Designing an antibody Fv against an Agrobacterium KTSC domain-containing protein

The starting design is an antibody Fv whose VH and VL loops sit across strands, loops and a helical stretch of a KTSC domain-containing protein from Agrobacterium. All structures and outcomes here are computed, and none has been checked by experiment.

Target: MIIKETDRFLKTEEEHEVYVIYWVDGVRHYYIIPKGFDGFSARRDRDNISVVDNRISKGFRLIRSSSGNDMLLHEALLEGDLLDRLLEPQDPEAVQEFKKKLELNDEKPALF

Starting design: VH: QVQLQQSGAELVKPGASVKLSCKASGYTSTSGAMNWVRQRPEQGLEWIGWIRPSSGSTQYNEKFKGKATLTTDTSSSTAYMQLSRLTSEDSAVYFCARRSFLEDGTYWGQGTLVTVSA VL: DIVMTQSPATLSVTPGDRVSLSCRASQSINNYLHWYQQKSHESPRLLIKYMSIRVSGIPSRFSGSGSGSDFTLSINSVEPEDVGVYYCQNTYGRTSTFGAGTKLELK

Computed backbone of the complex, before any changes:
């Protein structure tokens, strides 16, 4: 999934790949990795956000948080402590570790 | 549920050291970092530092470098903070606190009162 | 070091009032801003995480908003049990800082 974010002050647009969708009180929160950032940043679904690619890549899993909120996230984030290291406290090595796992997952042959 | 149980109150003399403990239970991984926070009487919250149990890595508030030392024992799920060269300004309640993204909250210990008195 | 500035220091309210508590960071911290409530003789309680996400079990009268350095906690109708001190926390990058707190009290 790819979203487009508009900055009304700078009149710019940025596209972001989405790695987590978290529904809180029926509102989507998109987790992205901004350019030059060492982890995730959340974007609440608002009028400056639009979905420009609605396809969900293979390897995403639907789970429920301990609070009962639905989450859609890539399965690589469920390995070890990678999800927390992308959030806080951020581990600068976590972004590269995550991207490497995404590349390996995309290269896996279909079972059929 | 995650529960954080802290060690009991400490009464110590100026110049002494104390080692506080925070035992975690009720979670399935070592993910997240254990944070330590000071609250002096009628004052706000001060972040001291964190330790990541999975790696032993730490980060400190500059104000507490040389004052606080954070360690863990993963076999007992216990985090420790040693406070050195105590003065009356170190008299406070000390909290441990932990958040993990899949756990929908920040879990706080009950606090440990440290009193530094001549 | 990122300094978090909370205002006002004290807010005297009547039940039913709509109130806003301000928290300002000395630099952009993206959405790495969390709000806590601390009642007398208790540990802090997380209300809002990542600027605007209400934690499960927190009443819908609480909401968070803002931008990279300027943040607001809103209570749209204050209840008597909301008395306490409210802290914002920055967790941007590898360090953390708290604001000095806003005390919410009844008139």
């Amino acid at each position: 999934m790819i979203i487009k974010e508009t900055d009304r002050f700078l009149k710019t647009e940025e596209e972001h790949e989405v790695y987590v969708i978290y529904w809180v009180d029926g509102v989507r929160h998109y987790y992205i990795i901004p350019k030059g950032f060492d982890g995730f940043s959340a974007r609440r679904d608002r009028d400056n956000i639009s979905v420009v690619d609605n396809r969900i890549s293979k390897g995403f899993r639907l789970i429920r948080s301990s609070s009962g909120n639905d989450m859609l996230l890539h399965e690589a984030l469920l390995e070890g402590d990678l999800l927390d290291r992308l959030l806080e406290p951020q581990d600068p090595e976590a972004v590269q570790e995550f991207k490497k796992k995404l590349e390996l997952n995309d290269e896996k042959p279909a079972l059929f | 549920q995650v529960q954080l149980q802290q060690s009991g109150a400490e009464l110590v003399k100026p110049g002494a050291s104390v080692k506080l403990s925070c035992k975690a239970s009720g979670y399935t991984s070592t993910s997240g970092a254990m944070n330590w926070v000071r609250q002096r009487p009628e004052q706000g919250l001060e972040w001291i530092g964190w330790i990541r149990p999975s790696s032993g890595s730490t980060q400190y508030n500059e104000k507490f470098k040389g004052k606080a030392t954070l360690t863990t024992d993963t076999s007992s799920s216990t985090a420790y903070m040693q406070l050195s060269r105590l003065t009356s300004e170190d008299s406070a309640v000390y909290f441990c606190a932990r958040r993990s993204f899949l756990e929908d909250g920040t879990y706080w210990g009950q606090g440990t009162l440290v009193t530094v008195s001549a | 070091d990122i300094v978090m500035t909370q205002s006002p220091a004290t807010l005297s309210v009547t039940p039913g009032d709509r109130v806003s508590l301000s928290c300002r960071a000395s630099q952009s911290i993206n959405n790495y801003l969390h709000w806590y409530q601390q009642k007398s003789h208790e540990s802090p309680r997380l209300l809002i995480k990542y600027m605007s996400i209400r934690v499960s079990g927190i009443p819908s009268r609480f909401s968070g908003s803002g931008s990279g350095s300027d943040f607001t906690l809103s209570i749209n109708s204050v209840e008597p049990e909301d008395v306490g001190v409210y802290y914002c926390q920055n967790t941007y990058g590898r360090t953390s800082t708290f604001g000095a707190g806003t005390k919410l009290e009844l008139k």

Numbering is sequential along each chain. In CDR-H3, VH F101 nestles among target Y22, Y31, M71, L83 and L87, while VH D104 hydrogen-bonds to target Y22 and S67. CDR-H1 meets the acidic target residues D81 and D84, and CDR-H2 covers target P89. The VL loops reach target V24, F37, E88 and Q90. This design is the first running best, and each variant is built on the running best of the moment.

1. Does VL I53F raise, lower or preserve predicted binding? Result: It roughly preserves it, and the running best stays. Isoleucine lies against target V24 and H29, and phenylalanine keeps both while reaching target Y22. The larger ring covers more of the strand surface without a clear benefit.

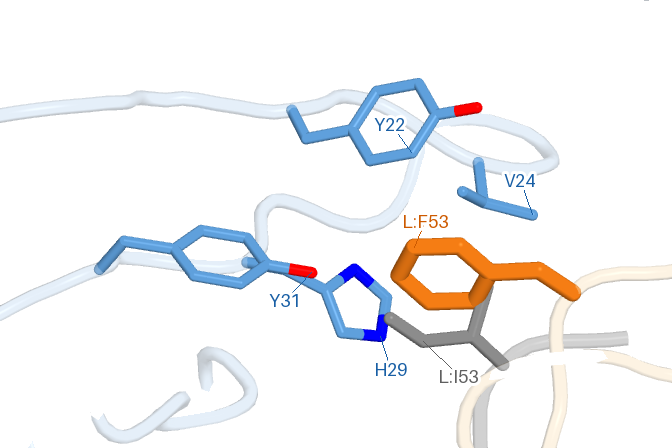
VL I53F is shown with the old side chain gray, the new one orange, and target Y22, V24, H29 and Y31 blue. In every panel, a dashed line is a polar contact in that particular model; the description keeps to bonds found in a majority of the models.

2. Would leaving out VH S31G mean missing a better predicted binder? Result: Yes, it is predicted to bind better and becomes the running best. Serine touches target D81 and hydrogen-bonds to D84, whereas glycine only grazes them, and VH S29 now bonds to target D84. Removing the side chain may let CDR-H1 settle more comfortably against this acidic patch.

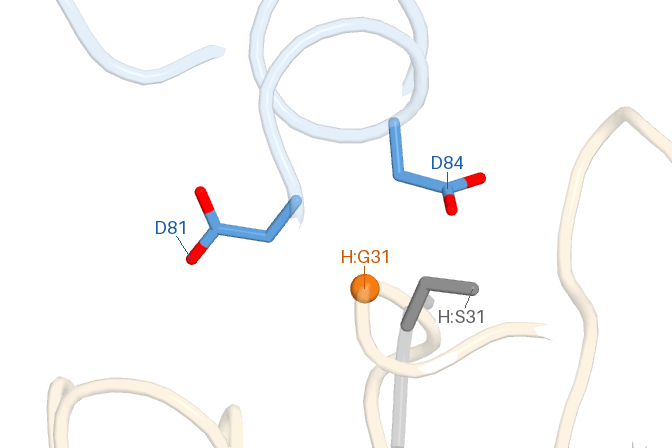
VH S31G is shown beside target D81 and D84.

3. How does VH R52Y/VL G93S affect the computed favourability of binding? Result: It falls sharply. Tyrosine retains arginine's contacts with target R85 and P89 and adds hydrogen bonds to the target backbone, while VL S93 keeps the backbone bond to target Q90. However, VH S29 loses target D84 and VH S54 loses target D81. Losing a positive charge near these acids may hurt, though the swaps are not separated.

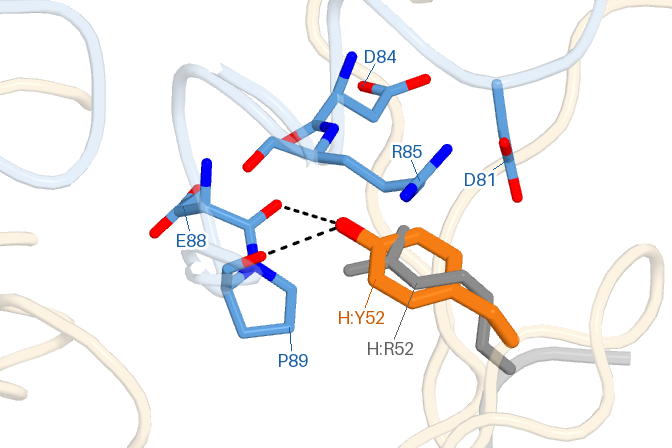
VH R52Y is shown with target D81, D84, R85, E88 and P89.

4. Is VH W50Y/VL R94K a favourable change for predicted binding? Result: No, it is unfavourable. Either aromatic at VH 50 rests on target P89. Lysine trades arginine's hydrogen bond to the target Q90 backbone for contact with P92, and VL G93 loses its own bond to that backbone. A looser hold on this loop is one possible cause, and the smaller VH ring is another.

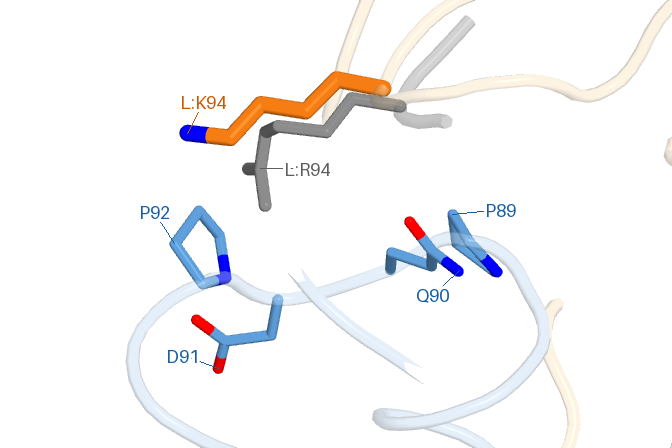
VL R94K is shown beside target P89, Q90, D91 and P92.

5. What affinity change is expected for VH W50F/VL T91K? Result: None to speak of, so neither swap is kept. Phenylalanine covers target P89 as tryptophan does. Lysine still touches target E88 but gives up threonine's hydrogen bond to it. Notice that placing opposite charges together does not produce a salt bridge here.

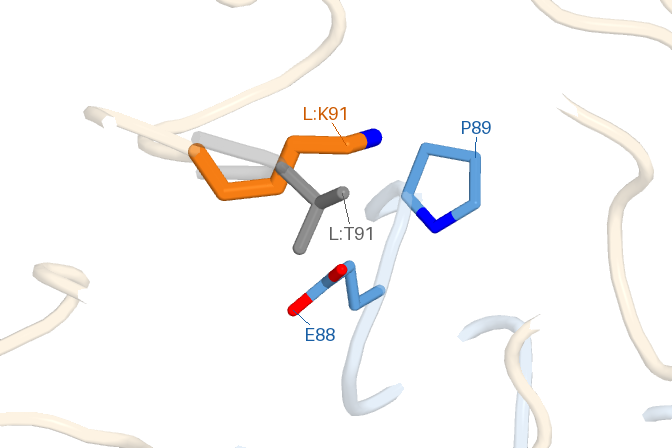
VL T91K is shown with target E88 and P89.

6. How should VH R52E/R99E rank against the running best in predicted binding? Result: Far below it. In the running best, VH R52 contacts target R85 and P89, and VH R99 forms a salt bridge with target E88. The variant cannot be placed reliably, so its contacts are unknown. Reversing both charges near an acidic surface plausibly causes repulsion.

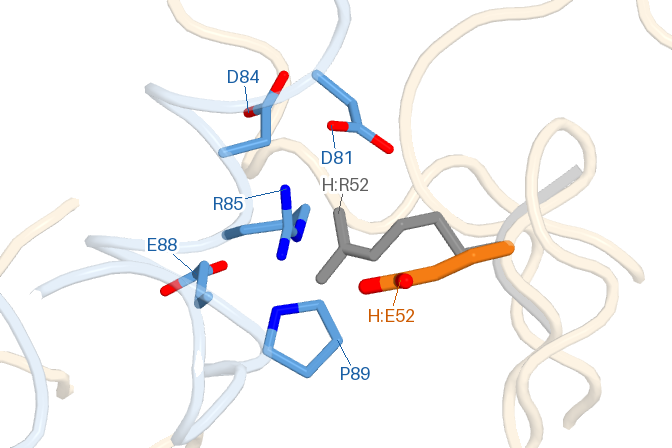
VH R52E is laid onto the earlier design's pose, with target D81, D84, R85, E88 and P89.

7. Does VH G31D strengthen, weaken or preserve modelled binding? Result: It weakens it, so glycine stays. Aspartate presses against target D81, which glycine hardly reaches, while VH S29 loses target D84 and VH S54 loses target D81. Added bulk and negative charge both seem ill suited to this acidic patch.

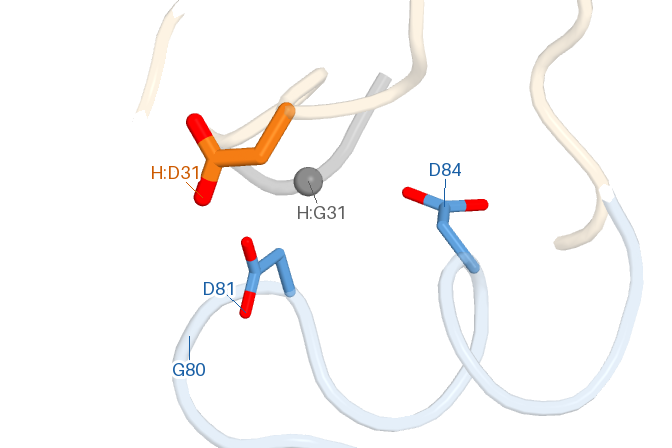
VH G31D is shown beside target G80, D81 and D84.

8. Would passing over VH L102I/VL S56N cost us a better predicted binder? Result: No, predicted binding declines. Leucine touches target M71 and L83, but isoleucine, which branches closer to the backbone, keeps only L83. Asparagine makes fuller contact with target S67 than serine does, while VH D104 loses its bond to that residue's backbone. Either swap could be responsible.

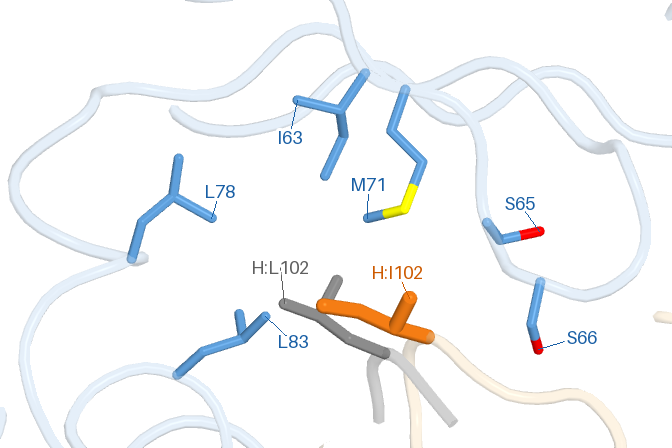
VH L102I is shown among target I63, S65, S66, M71, L78 and L83.

9. What does VH S29F/VL N30D do to the computed favourability of binding? Result: It is essentially unaffected, and the running best stays. Phenylalanine gives up serine's hydrogen bond to target D84 and finds no lasting partner. Aspartate, similar in shape to asparagine, preserves the hydrogen bond to target S41.

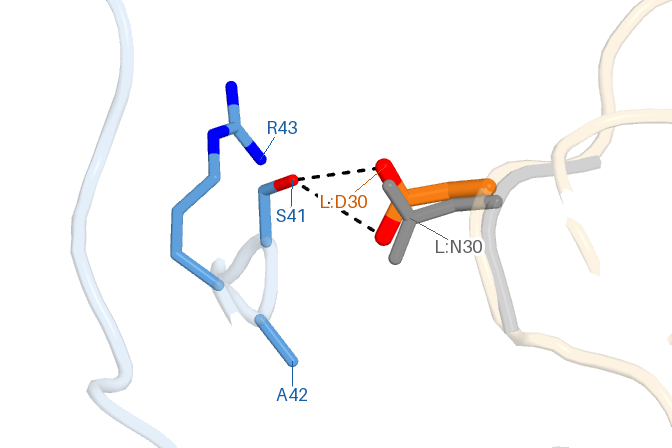
VL N30D is shown with target S41, A42 and R43.

10. Would you call VH S29N/F101Y favourable for predicted binding? Result: No, it is unfavourable. Tyrosine loses phenylalanine's contacts with target Y22, Y31, M71, L83 and D84, lying against L87 and E88 instead. Asparagine at VH 29 only brushes target D84, where serine makes a hydrogen bond. The largely hydrophobic pocket probably accommodates a hydroxyl poorly, although F101Y is not tested alone.

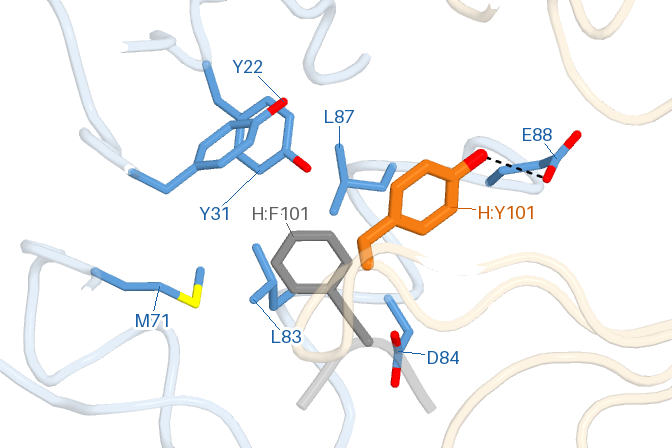
VH F101Y is shown among target Y22, Y31, M71, L83, D84, L87 and E88.

11. What is the expected affinity change for VH S29G? Result: Hardly any, and serine stays. Glycine drops the hydrogen bond to target D84 and makes no steady contact in its place. That bond therefore looks dispensable, and it is unlikely to explain the earlier gain from VH S31G.

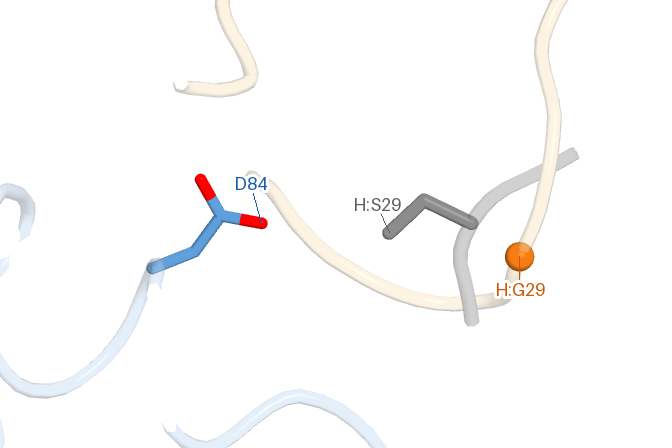
VH S29G is shown beside target D84.

12. Where does VL I53M/R94Q rank against the running best in predicted binding? Result: Above it, and both swaps are carried forward. Methionine keeps isoleucine's current contacts with target Y22 and V24 and adds H29. Glutamine exchanges arginine's bond to the target Q90 backbone for contact with P92. A flexible side chain may fit the strand surface well, but the gain belongs to the pair.

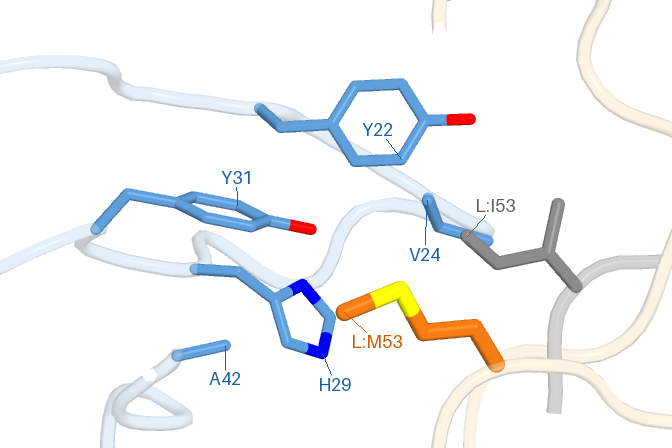
VL I53M is shown with target Y22, V24, H29, Y31 and A42.

13. Does VH R99E/VL N30D raise, lower or preserve predicted binding? Result: It raises it, giving a new running best. VL D30 trades a hydrogen bond with target S41 for a salt bridge with R43. VH E99 loses arginine's salt bridge to target E88 and rests on L87, still near E88's like charge. Meanwhile, VH R98 gains a salt bridge with target D84, and VH F101 reaches target F40. The new pairings may outweigh the repulsion. Each swap appears earlier with another partner and no gain, so context seems to matter.

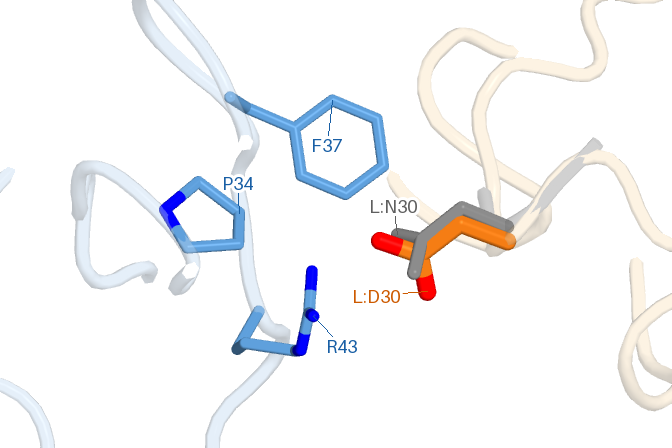
VL N30D is shown with target P34, F37 and R43, with the old binder laid onto the new pose.

14. Would skipping VH R52Y mean overlooking a better predicted binder? Result: No, predicted binding drops steeply. Tyrosine keeps the hydrogen bond to the target P89 backbone but leans on R85 and P89, whereas arginine touches D91. CDR-H3 also loses packing against target Y22, F40 and S66. This swap stands alone, which suggests that arginine's charge or flexible shape matters beyond its hydrogen bond.

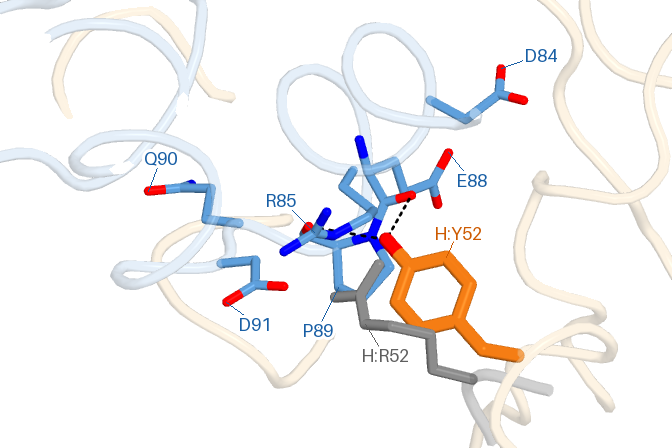
VH R52Y is shown with target D84, R85, E88, P89, Q90 and D91.

15. How does the computed favourability of binding respond to VH R52W/VL N31S? Result: It goes down a long way. Tryptophan lies against target D84, R85 and P89 without arginine's backbone bond, and the salt bridge from VH R98 to target D84 disappears. Serine keeps asparagine's bond to target A42 but loses S41 and R43. Both swaps may contribute, and the result fits the other aromatic variants at VH 52.

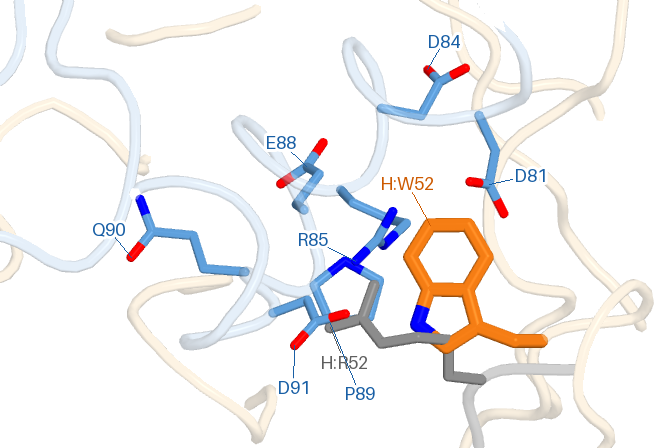
VH R52W is shown with target residues including D84, R85, P89 and D91.

16. Is VH S100Y/VL G93E predicted to favour binding? Result: No, it is strongly unfavourable. The original serine and glycine only skim the target. Tyrosine finds no stable contact, and glutamate scarcely reaches target Q90. Elsewhere, VH R98, F101 and E103 lose target D84, F40 and S66, respectively. The larger side chains may do their harm indirectly, by shifting the loops.

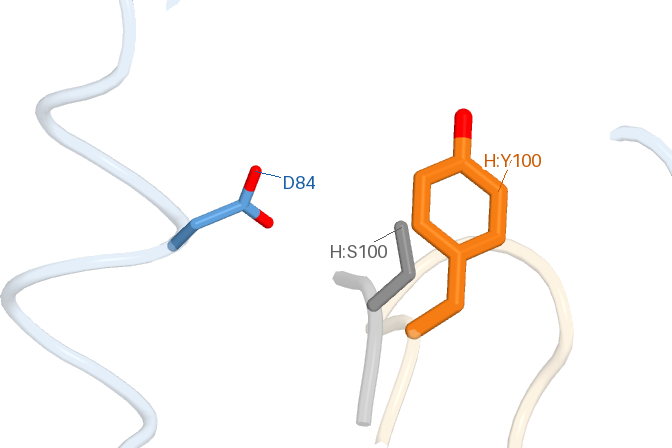
VH S100Y is shown beside target D84.

17. What change in affinity should we expect from VL V55F? Result: None of note, so valine stays. Both side chains make only glancing contact with target V24, leaving the ring little to cover. A salt bridge appears between VL K49 and target E88, while VL M53 loses target A42.

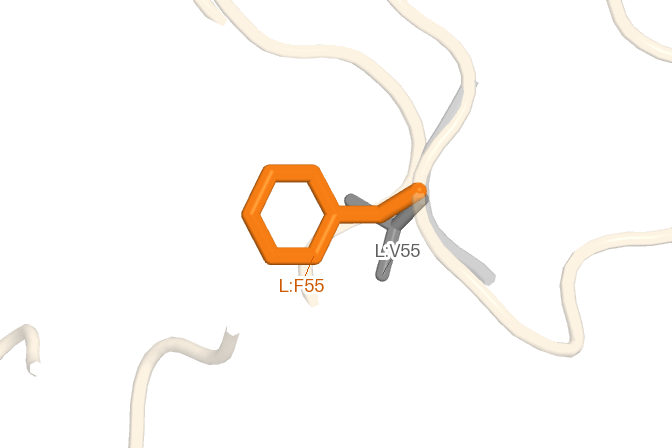
VL V55F is shown with no target residue close enough to be drawn.

18. How does VH D104P/VL D30E compare with the running best in predicted binding? Result: It ranks far below. Before the swaps, VH D104 hydrogen-bonds to target Y22, S65, S67 and N69, and VL D30 pairs with target R43. No dependable pose emerges for the variant. Proline lacks the carboxylate and constrains the backbone, making it a likely cause, though the longer glutamate may contribute.

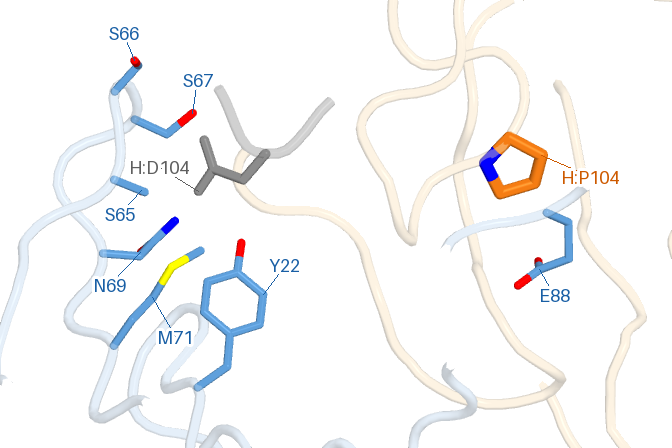
VH D104P is laid onto the earlier design's pose, with target residues including Y22, S65, S67 and N69.

The overall best is variant 13, which carries VH S31G/R99E and VL N30D/I53M/R94Q. It is predicted to bind far better than the starting design, and its interface is modelled with confidence.

Final design: VH: QVQLQQSGAELVKPGASVKLSCKASGYTSTGGAMNWVRQRPEQGLEWIGWIRPSSGSTQYNEKFKGKATLTTDTSSSTAYMQLSRLTSEDSAVYFCARESFLEDGTYWGQGTLVTVSA VL: DIVMTQSPATLSVTPGDRVSLSCRASQSIDNYLHWYQQKSHESPRLLIKYMSMRVSGIPSRFSGSGSGSDFTLSINSVEPEDVGVYYCQNTYGQTSTFGAGTKLELK

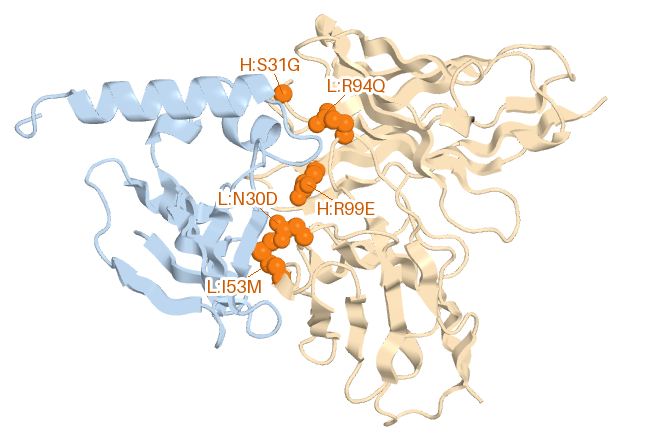
The final complex is shown with the target pale blue, the binder pale orange, and side chains that differ from the start as orange spheres.

What, then, does this target want? The predictions favour a hydrophobic centre, with VH F101 among target V20, Y31, F40, M71, L83 and L87, and VH L102 alongside. Around it, they favour arginine at VH 52 by target P89 and D91, aspartate at VH 104 for the polar cluster around target S67, and salt bridges from VH R98 to target D84 and VL D30 to target R43. VL N31, Y32 and Y50 add hydrogen bonds and aromatic packing around target F40 to R43 and E88. Glycine is preferred at VH 31, while VL M53 with Q94, and VH E99 with VL D30, are supported only as pairs.

The predictions argue most directly against tyrosine at VH 52 and aspartate at VH 31. Paired swaps also suggest avoiding tryptophan or glutamate at VH 52, bulk at VH 100 or VL 93, a hydroxyl on VH F101, isoleucine at VH 102 and proline at VH 104.